# Side-chain replacements in a minibinder for glutamyl-tRNA synthetase

The target is glutamyl-tRNA synthetase, or possibly one domain of it.

Target sequence: MEIVQSLPEDIPTILSLYDAATALQAEKTMSQWPKIDRRLVEEEIAEKRQWKMVEGHQIVCVWVVTFEDPQIWGERSHEPSVFIHRIANHPQFRGRGLVGVIVDWAKSRYASGPIQFLRLDTVGYNEALIRVYTSHGFKLLAPVELEDTTGLPAHYKEDKVYLFEMALE

Starting binder sequence: SLFDGLSPAERRIVEALRERAREGLGFEEFKRAYDAFMEKNPGASDRVRRAARRLKYAYYERLFDEEAQ

Co-folded model of the target and the binder:
């Protein structure tokens, strides 16, 4: 497995992985991501924030990083953090522990510097997903109800947001 | 290029941030410099905002590549 930044030619595949993730969310009666605008993905790639996990010539997982997230994390966003968003697995690679590979990558890349936390969030209660993240070393924090969802994807106003963090040492 | 589509005035604005990025600042120091830049330019065009964001994340990428060695 190789982890590298996504390229513009990957955009059709990235969007198809988002469609697959949304379809699974609907099938499981979970909060669904809204349709992701291609222009958002273009800008994430231009900003070098979009990442892909590749096995052979196949993209098996994609995700996005940022280093601030004040609308969701509030005052905690001042703590030096890497935030991971929109983890989307290729359907044939679900259940393979790919979250653990992302965690190891994030530790290898960020733990030797100023970053103190690896963080992510989910909308809505999902016991299976909570077990996945906590089994990889994330701590579940008290869930939050966001007061201002302006500019966030629409599903953020549908339910509480569950916050997960891991201290990087 | 980072300056593509920017007017001369817009280029001068973004260049000021690029000069800060060349100072070898750490993560938190550059974050503060970026925030100050955005506060000084509240009326910045979408083009300037996009260029500034790209410069910020390119700076962080270089910083984290160097620190991961």
């Amino acid at each position: 497995m190789e982890i590298v930044q996504s390229l513009p030619e990957d955009i059709p595949t990235i969007l198809s992985l988002y469609d697959a993730a949304t379809a699974l969310q609907a099938e499981k009666t979970m909060s669904q991501w809204p349709k992701i605008d291609r222009r958002l993905v273009e800008e994430e790639i231009a900003e070098k924030r979009q990442w892909k996990m590749v096995e052979g010539h196949q993209i098996v997982c994609v995700w996005v990083v940022t280093f601030e997230d004040p609308q969701i994390w509030g005052e905690r966003s001042h703590e030096p953090s890497v935030f991971i968003h929109r983890i989307a697995n290729h359907p044939q690679f679900r259940g393979r522990g790919l979250v653990g590979v992302i965690v190891d990558w994030a530790k290898s890349r960020y733990a030797s510097g100023p970053i103190q936390f690896l963080r992510l969030d989910t909308v809505g209660y999902n016991e299976a997903l909570i077990r996945v993240y906590t089994s990889h070393g994330f701590k579940l924090l008290a869930p939050v109800e966001l007061e201002d969802t302006t500019g966030l994807p629409a599903h953020y106003k549908e339910d509480k947001v569950y916050l997960f963090e891991m201290a990087l040492e | 290029s980072l300056f593509d589509g920017l007017s001369p005035a817009e280029r001068r604005i973004v260049e000021a941030l690029r000069e800060r990025a060349r100072e070898g600042l750490g993560f938190e120091e550059f974050k503060r410099a970026y925030d100050a830049f955005m506060e000084k330019n509240p009326g910045a065009s979408d083009r300037v905002r996009r260029a500034a964001r790209r410069l910020k994340y390119a700076y962080y990428e270089r910083l984290f590549d160097e620190e991961a060695q």

All structures and effects on binding described here are computed estimates, and none has been measured.

## Phe27→Leu, Tyr57→Leu and Asp65→Glu

The first step makes three replacements in the parent, the best design so far. Binder Phe27, on helix 2, packs against target Phe67, Pro80, Pro114 and Ile115. On helix 3, binder Tyr57 lies against target Glu47, Arg49 and Phe67 and hydrogen-bonds to Thr66 and Glu68, while binder Asp65 forms a salt bridge with target Arg109.

In silico, the combination should lower affinity sharply. No reliable complex emerges, and the parent is kept. Losing two aromatic rings and the tyrosine hydroxyl is a plausible cause, though the effects cannot be separated.

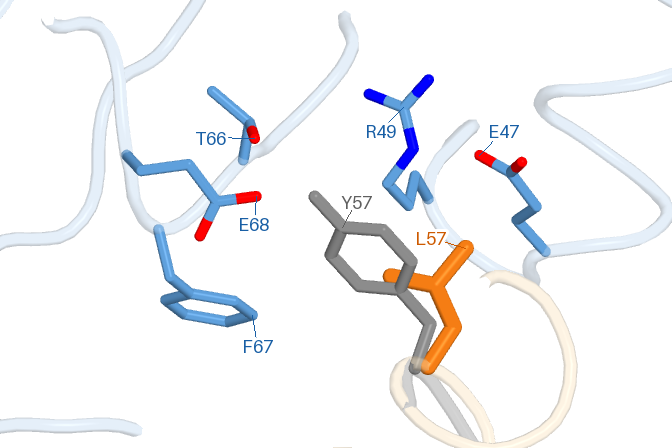
Tyr57→Leu beside target Glu47, Arg49, Thr66, Phe67 and Glu68, with the old side chain gray, the new one orange and target residues blue. Only one of the repeated predictions is pictured each time, with dashes for its possible hydrogen bonds; a bond that most other predictions lack is treated as absent in the text.

## Phe27→Lys, Glu61→Ile and Phe64→Glu

Binder Phe27 and Phe64 both contact target Phe67 and Ile115, and Phe64 also meets Tyr110. Binder Glu61 hydrogen-bonds to target Gln5, rests on Lys48 and pairs with Arg109.

These replacements leave a much weaker predicted binder, with no dependable pose, and are dropped. Together they put charges on a hydrophobic patch and a nonpolar group among polar partners, either of which could be costly.

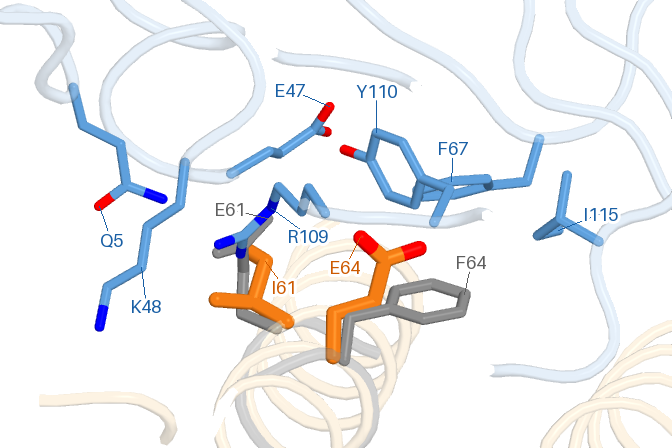
Phe64→Glu and Glu61→Ile near target Gln5, Lys48, Phe67, Arg109, Tyr110 and Ile115.

## Arg50→Asn, Tyr57→Arg and Glu61→Asp

Binder Arg50 rests against target Glu43. Further along helix 3, Tyr57 covers the target surface around Arg49 and Phe67, and Glu61 reaches target Gln5 and Arg109.

The modeling suggests that this set greatly loosens binding. The variant cannot be placed with confidence, and the parent stays. An arginine at 57 may be repelled by target Arg49, and the shorter aspartate may miss its partners.

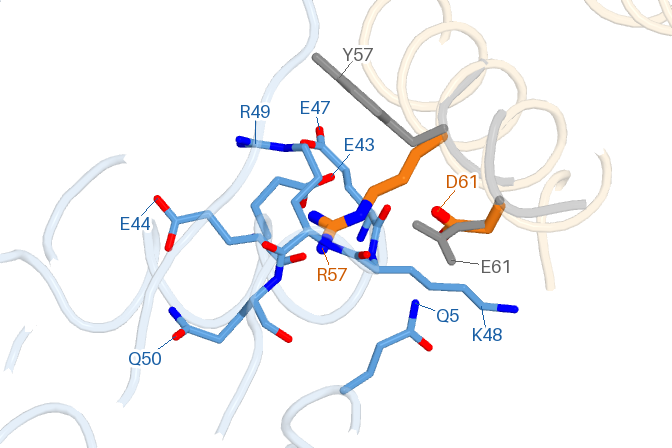
Tyr57→Arg and Glu61→Asp near target Gln5, Glu47, Lys48 and Arg49.

## Arg50→Lys

This step changes only binder Arg50, which packs against target Glu43.

Predicted binding is essentially unchanged, and the parent is retained. Lysine keeps the positive charge but only grazes target Glu43, which suggests that close packing here contributes little.

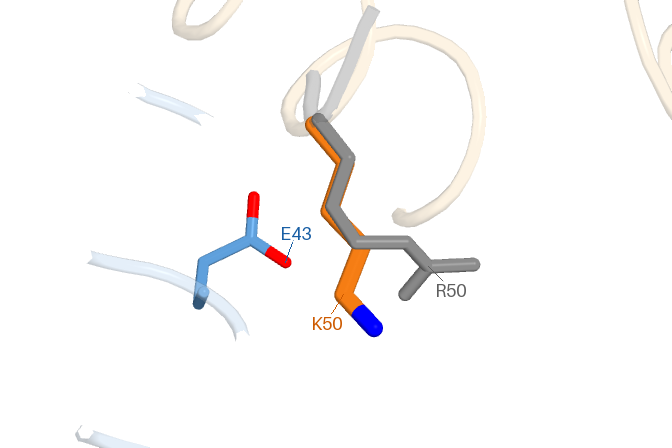
Arg50→Lys beside target Glu43.

## Ala58→Gln

Binder Ala58, on helix 3, has no consistent contact with the target.

With Ala58→Gln, the design is expected to outperform the parent by a wide margin, and it becomes the new parent. Gln58 hydrogen-bonds to the backbone of target Ala46 and packs against Lys48. The longer side chain apparently spans a gap that alanine cannot, adding a polar anchor without adding charge.

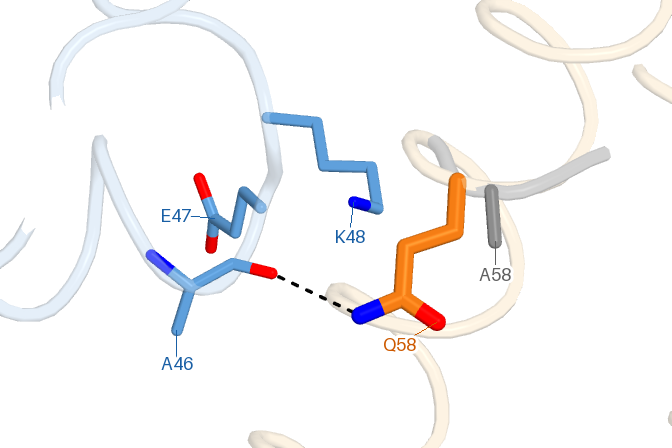
Ala58→Gln beside target Ala46, Glu47 and Lys48.

## Arg53→Lys, Tyr57→Arg and Asp65→Glu

Binder Arg53 forms a salt bridge with target Glu47, close to the positive charge of target Arg49. Binder Tyr57 packs on both of those residues, and Asp65 pairs with target Arg109.

Placed in the parent, the three replacements shift predicted binding very unfavorably. They yield no trustworthy pose and are discarded. Two conserve charge, so Tyr57→Arg, which also loses the ring, is the likeliest cause, although it is not tested alone.

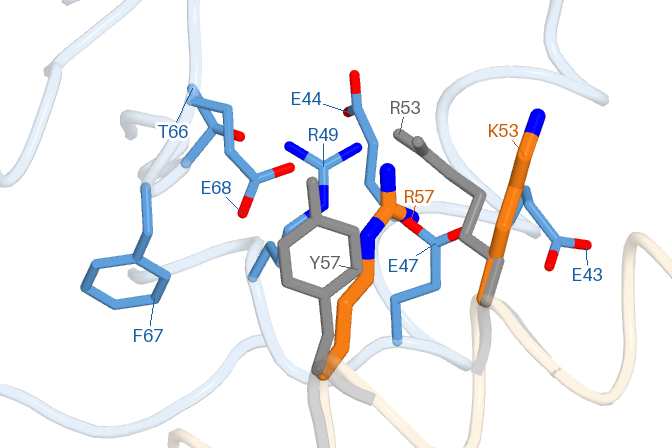
Tyr57→Arg and Arg53→Lys near target Glu47, Arg49, Thr66, Phe67 and Glu68.

## Glu67→Tyr

Binder Glu67, near the end of helix 3, makes a backbone hydrogen bond with target Ser112.

In silico, the replacement should raise affinity, and it is carried forward. Tyr67 packs against target Gly113 and Pro114, a loop surface that probably suits a flat ring better than a carboxylate. The Ser112 bond is not seen in this model, and binder Phe64 loses touch with target Pro114. Binder Tyr57 and Ala68 gain packing on target Glu68 and Arg109, respectively.

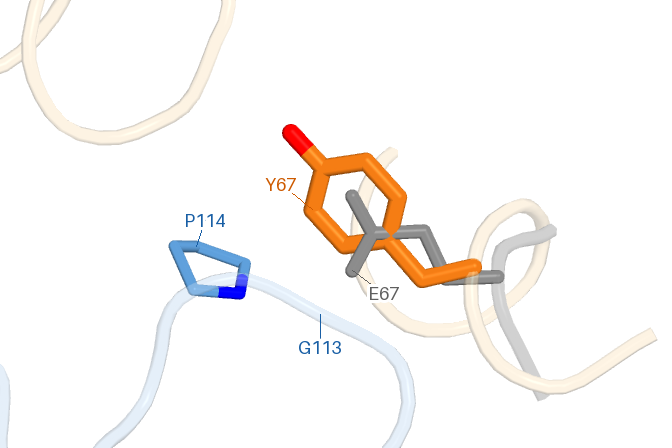
Glu67→Tyr beside target Gly113 and Pro114.

## Glu61→Pro

Binder Glu61 sits within helix 3 and contacts target Gln5, Lys48 and Arg109.

Proline leaves the design a far weaker binder in the prediction, with no well-defined complex, and is rejected. It removes the polar side chain and lacks the backbone NH that a helix uses, so it may distort the main binding helix.

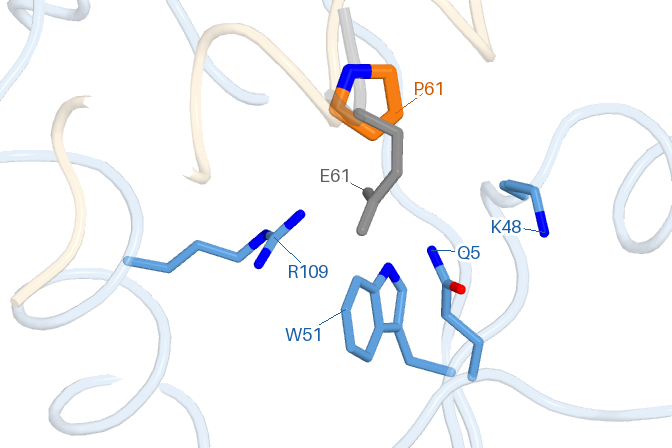
Glu61→Pro among target Gln5, Lys48, Trp51 and Arg109.

## Arg53→Lys

Binder Arg53, which pairs with target Glu47 beside Arg49, is now replaced on its own.

The modeled complex suggests no real change in binding, and the parent stands. Lys53 preserves the packing and salt bridge with target Glu47 and remains near Arg49, although binder Ala68 loses contact with target Arg109. Either positive side chain seems adequate here.

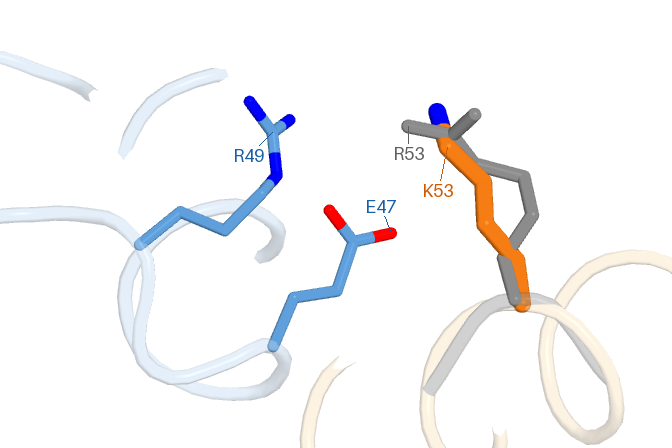
Arg53→Lys beside target Glu47 and Arg49.

## Phe27→His, Asp65→Phe and Ala68→Ile

In this parent, binder Phe27 packs against target Phe67, Pro114 and Ile115. Binder Asp65 and Ala68 both meet target Arg109, through a salt bridge and packing, respectively.

Predicted binding is greatly weakened, the pose is uncertain, and the set is not kept. Histidine brings polarity to a hydrophobic patch, while the other replacements remove a charge partner and add bulk near target Arg109. Any of these may contribute.

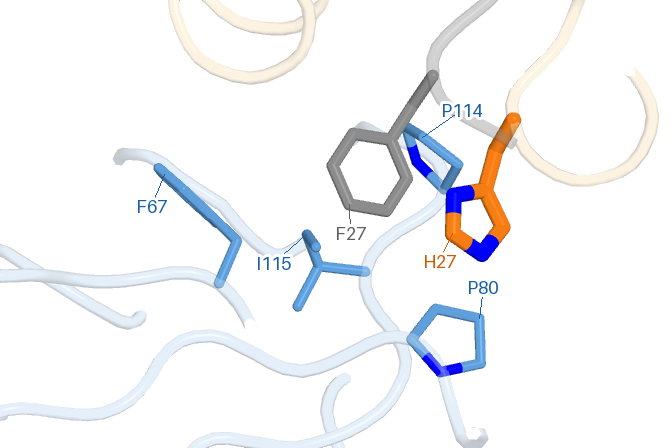
Phe27→His near target Phe67, Pro80, Pro114 and Ile115.

## Lys56→Arg

Binder Lys56, on helix 3, forms a salt bridge with target Glu68.

If arginine takes its place, the parent is expected to remain the better binder, so lysine stays. The salt bridge survives, but binder Tyr57 no longer packs against target Glu68. The larger guanidinium group may hold that glutamate in a position less suited to the tyrosine.

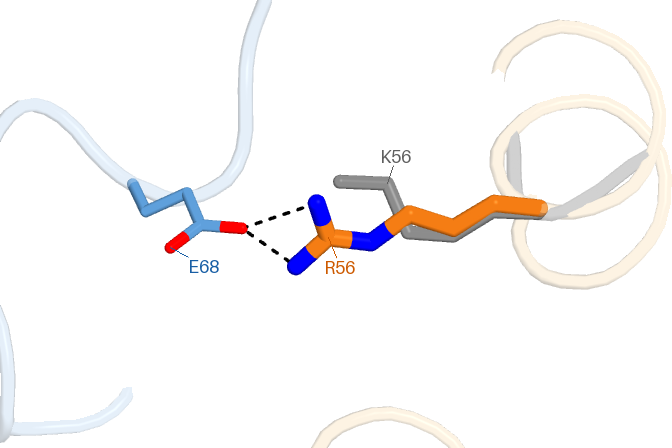
Lys56→Arg beside target Glu68.

## Tyr57→His, Gln58→Val and Tyr60→Lys

Binder Tyr57 and Tyr60 both lie against target Phe67, with Tyr57 also bonding to Thr66 and Glu68. Binder Gln58 bonds to the backbone of target Ala46.

Introduced together, the replacements move predicted binding strongly in the unfavorable direction. No credible pose results, and the parent is unchanged. Valine cannot make the glutamine's hydrogen bond, and the other two probably cover target Phe67 less well, but their individual costs are unknown.

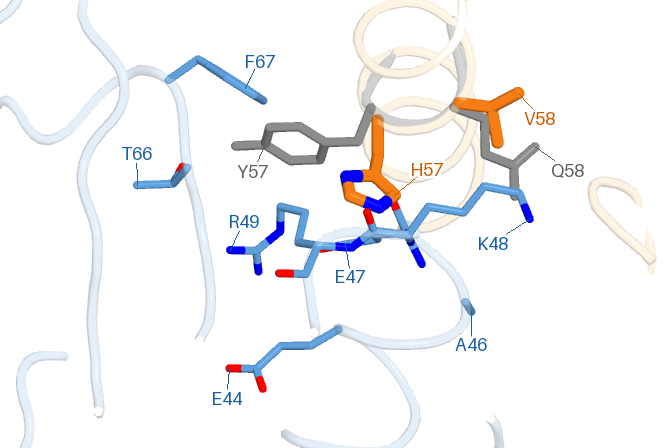
Tyr57→His and Gln58→Val near target Ala46, Glu47, Lys48, Arg49, Thr66 and Phe67.

## Lys31→Tyr, Tyr57→Met and Asp65→His

Binder Lys31, on helix 2, only brushes target Phe67, Glu68 and Ser77. Binder Tyr57 packs and hydrogen-bonds around target Thr66 to Glu68, and Asp65 pairs with target Arg109.

In silico, this combination should reduce affinity substantially. Its placement on the target is unresolved, and it is set aside. Methionine offers neither a ring nor a hydroxyl, and histidine lacks the negative charge, so lost interactions at both sites are plausible.

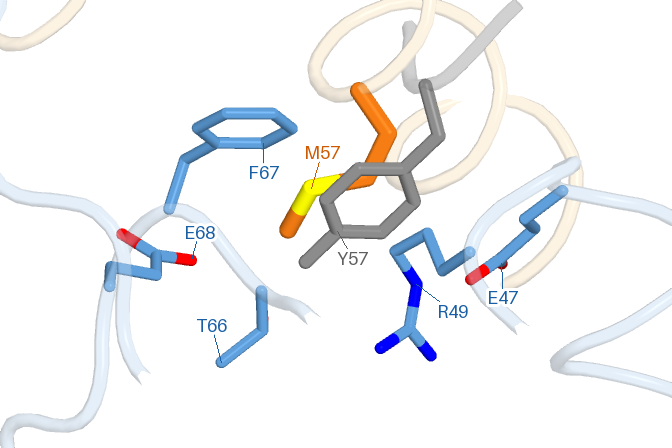
Tyr57→Met near target Glu47, Arg49, Thr66, Phe67 and Glu68.

## Leu2→Ile, Arg53→Lys and Glu61→His

Binder Leu2 lies in a loop with no persistent target contact. Binder Arg53 pairs with target Glu47, and Glu61 contacts target Gln5, Lys48 and Arg109.

The three replacements leave a stronger predicted binder, and all pass into the new parent. His61 keeps the hydrogen bond to target Gln5, packs against Gln5, Lys48 and Trp51, and exchanges the Arg109 salt bridge for a backbone hydrogen bond. Binder Phe64 also regains target Pro114.

Ile2 makes no lasting contact, and Lys53 is neutral on its own. The histidine, which combines ring packing with hydrogen bonding, is therefore a plausible source of the gain, but no variant isolates it.

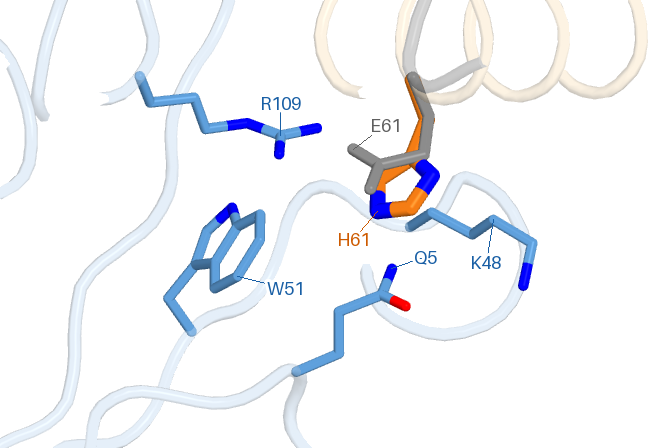
Glu61→His among target Gln5, Lys48, Trp51 and Arg109.

## Phe64→Lys

Binder Phe64 packs against target Phe67, Tyr110, Pro114 and Ile115.

The modeling suggests that lysine loosens binding severely, leaving no reliable pose, and the parent is kept. Burying a charge among these largely nonpolar side chains is probably costly, as is losing the ring.

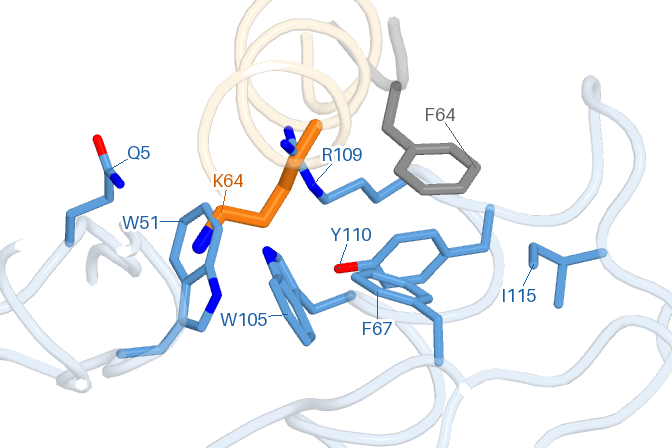
Phe64→Lys near target Phe67, Arg109, Tyr110 and Ile115.

## Arg54→Tyr

Binder Arg54, on helix 3, forms a salt bridge with target Glu43 and packs against Ala46.

Predicted binding falls far below that of the parent, so arginine stays. Tyr54 keeps the Ala46 contact but cannot form the salt bridge. Binder Arg50 and Tyr57 lose packing on target Glu43 and Glu68, respectively, and binder Gln58 loses its backbone bond. New contacts from binder Phe27 to target Pro80, and from His61 to the backbone of target Glu47 and Lys48, apparently do not compensate.

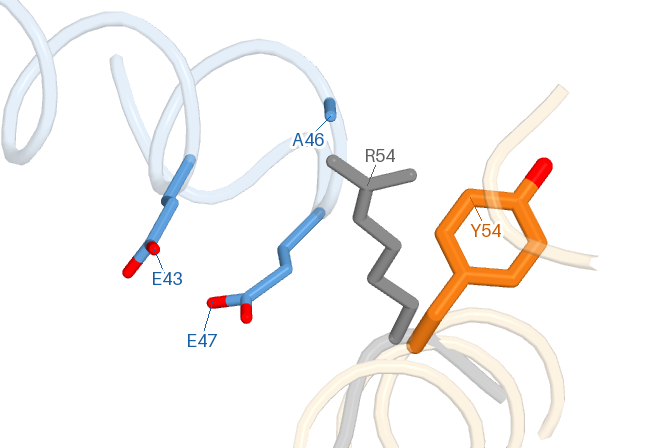
Arg54→Tyr beside target Glu43, Ala46 and Glu47.

## Arg54→Lys, Tyr57→Leu and Tyr60→Phe

Binder Arg54 pairs with target Glu43, Tyr57 hydrogen-bonds to target Thr66 and Glu68, and Tyr60 rests on target Phe67.

If all three are replaced, the parent is expected to be much the better binder, and it is retained. Phe60 still meets target Phe67, and Leu57 keeps most of the packing but loses the hydrogen bonds. Lys54 fails to pair with target Glu43, hinting that arginine's reach matters as well as its charge. Binder Arg50, Gln58 and His61 also lose contacts, so the damage may be shared.

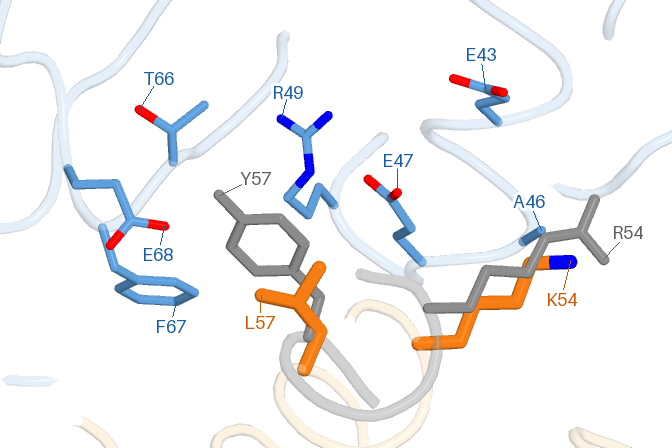
Tyr57→Leu and Arg54→Lys near target Glu43, Ala46, Glu47, Thr66, Phe67 and Glu68.

## Phe64→Leu

This step puts a smaller nonpolar residue in place of binder Phe64, which contacts target Phe67, Tyr110, Pro114 and Ile115.

In the parent, leucine shifts predicted binding steeply downward and is not adopted. Leu64 no longer reaches target Ile115. Binder Tyr57 loses target Glu68 and Gln58 loses its bond to target Ala46, while His61 gains bonds to the backbone of target Glu47 and Lys48. The site seems to need the size and shape of the ring as well as hydrophobicity.

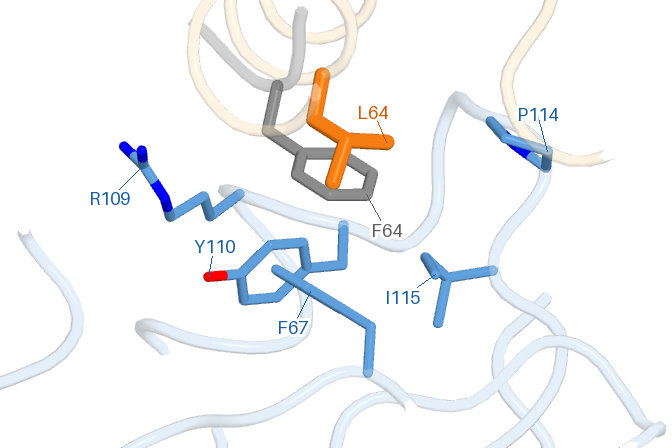
Phe64→Leu among target Phe67, Arg109, Tyr110, Pro114 and Ile115.

## Phe27→Val

Binder Phe27 reaches from helix 2 to target Phe67, Pro114 and Ile115.

In silico, valine should lower affinity greatly, and the parent stays. Val27 retains only the Pro114 contact, probably leaving the hydrophobic patch underfilled. Binder Tyr57, Gln58 and His61 rearrange as they do with Phe64→Leu, and Tyr60 bonds to target Glu68 instead of Tyr57. The shared pattern suggests that both phenylalanines help seat helix 3.

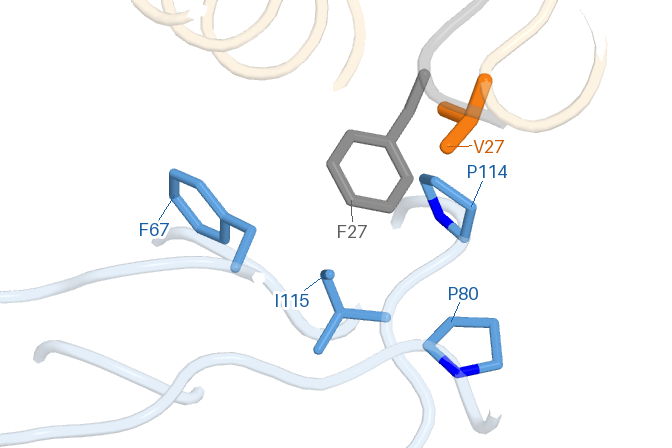
Phe27→Val near target Phe67, Pro80, Pro114 and Ile115.

## The resulting design

The best design overall carries Leu2→Ile, Arg53→Lys, Ala58→Gln, Glu61→His and Glu67→Tyr. It is predicted to bind far better than the starting design, with a confidently modeled interface. In this model, binder Lys31 bonds to the backbone of target Phe67, and Tyr67 shows the backbone bond with target Ser112.

Final binder sequence: SIFDGLSPAERRIVEALRERAREGLGFEEFKRAYDAFMEKNPGASDRVRRAAKRLKYQYYHRLFDEYAQ

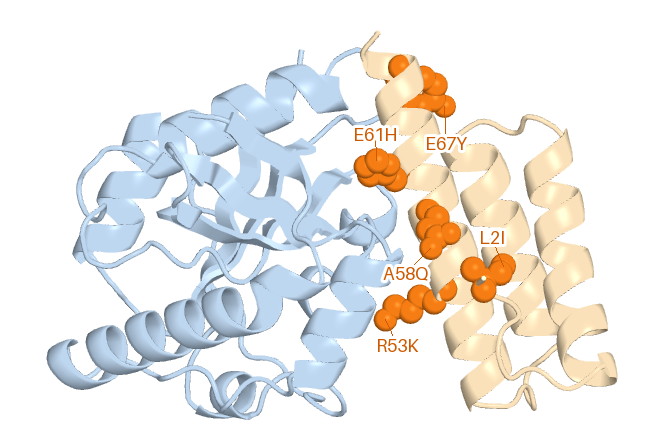
The final complex, with the target pale blue, the binder pale orange and side chains that differ from the start as orange spheres.

## What the target wants from a binder

The predictions favor aromatic coverage of the patch formed by target Phe67, Tyr110, Pro114 and Ile115. Phenylalanines at binder positions 27 and 64 supply it, flanked by Tyr60 and extended toward target Gly113 by Tyr67. Binder position 57 appears to need tyrosine for both packing and hydrogen bonds, although it is only ever replaced alongside other residues.

Around this core, the models favor glutamine at binder position 58 to reach the backbone of target Ala46, and probably histidine at 61 beside target Gln5 and Trp51. They prefer binder Arg54 opposite target Glu43 and Lys56 opposite target Glu68, while positions 50 and 53 accept arginine or lysine. Binder Asp65 pairs with target Arg109, but its separate value is untested.

The predictions argue against small or charged residues on the hydrophobic patch, proline within helix 3, and loss of the salt bridge to target Glu43. Even replacements that conserve charge or hydrophobicity can weaken modeled binding when they disturb neighboring contacts.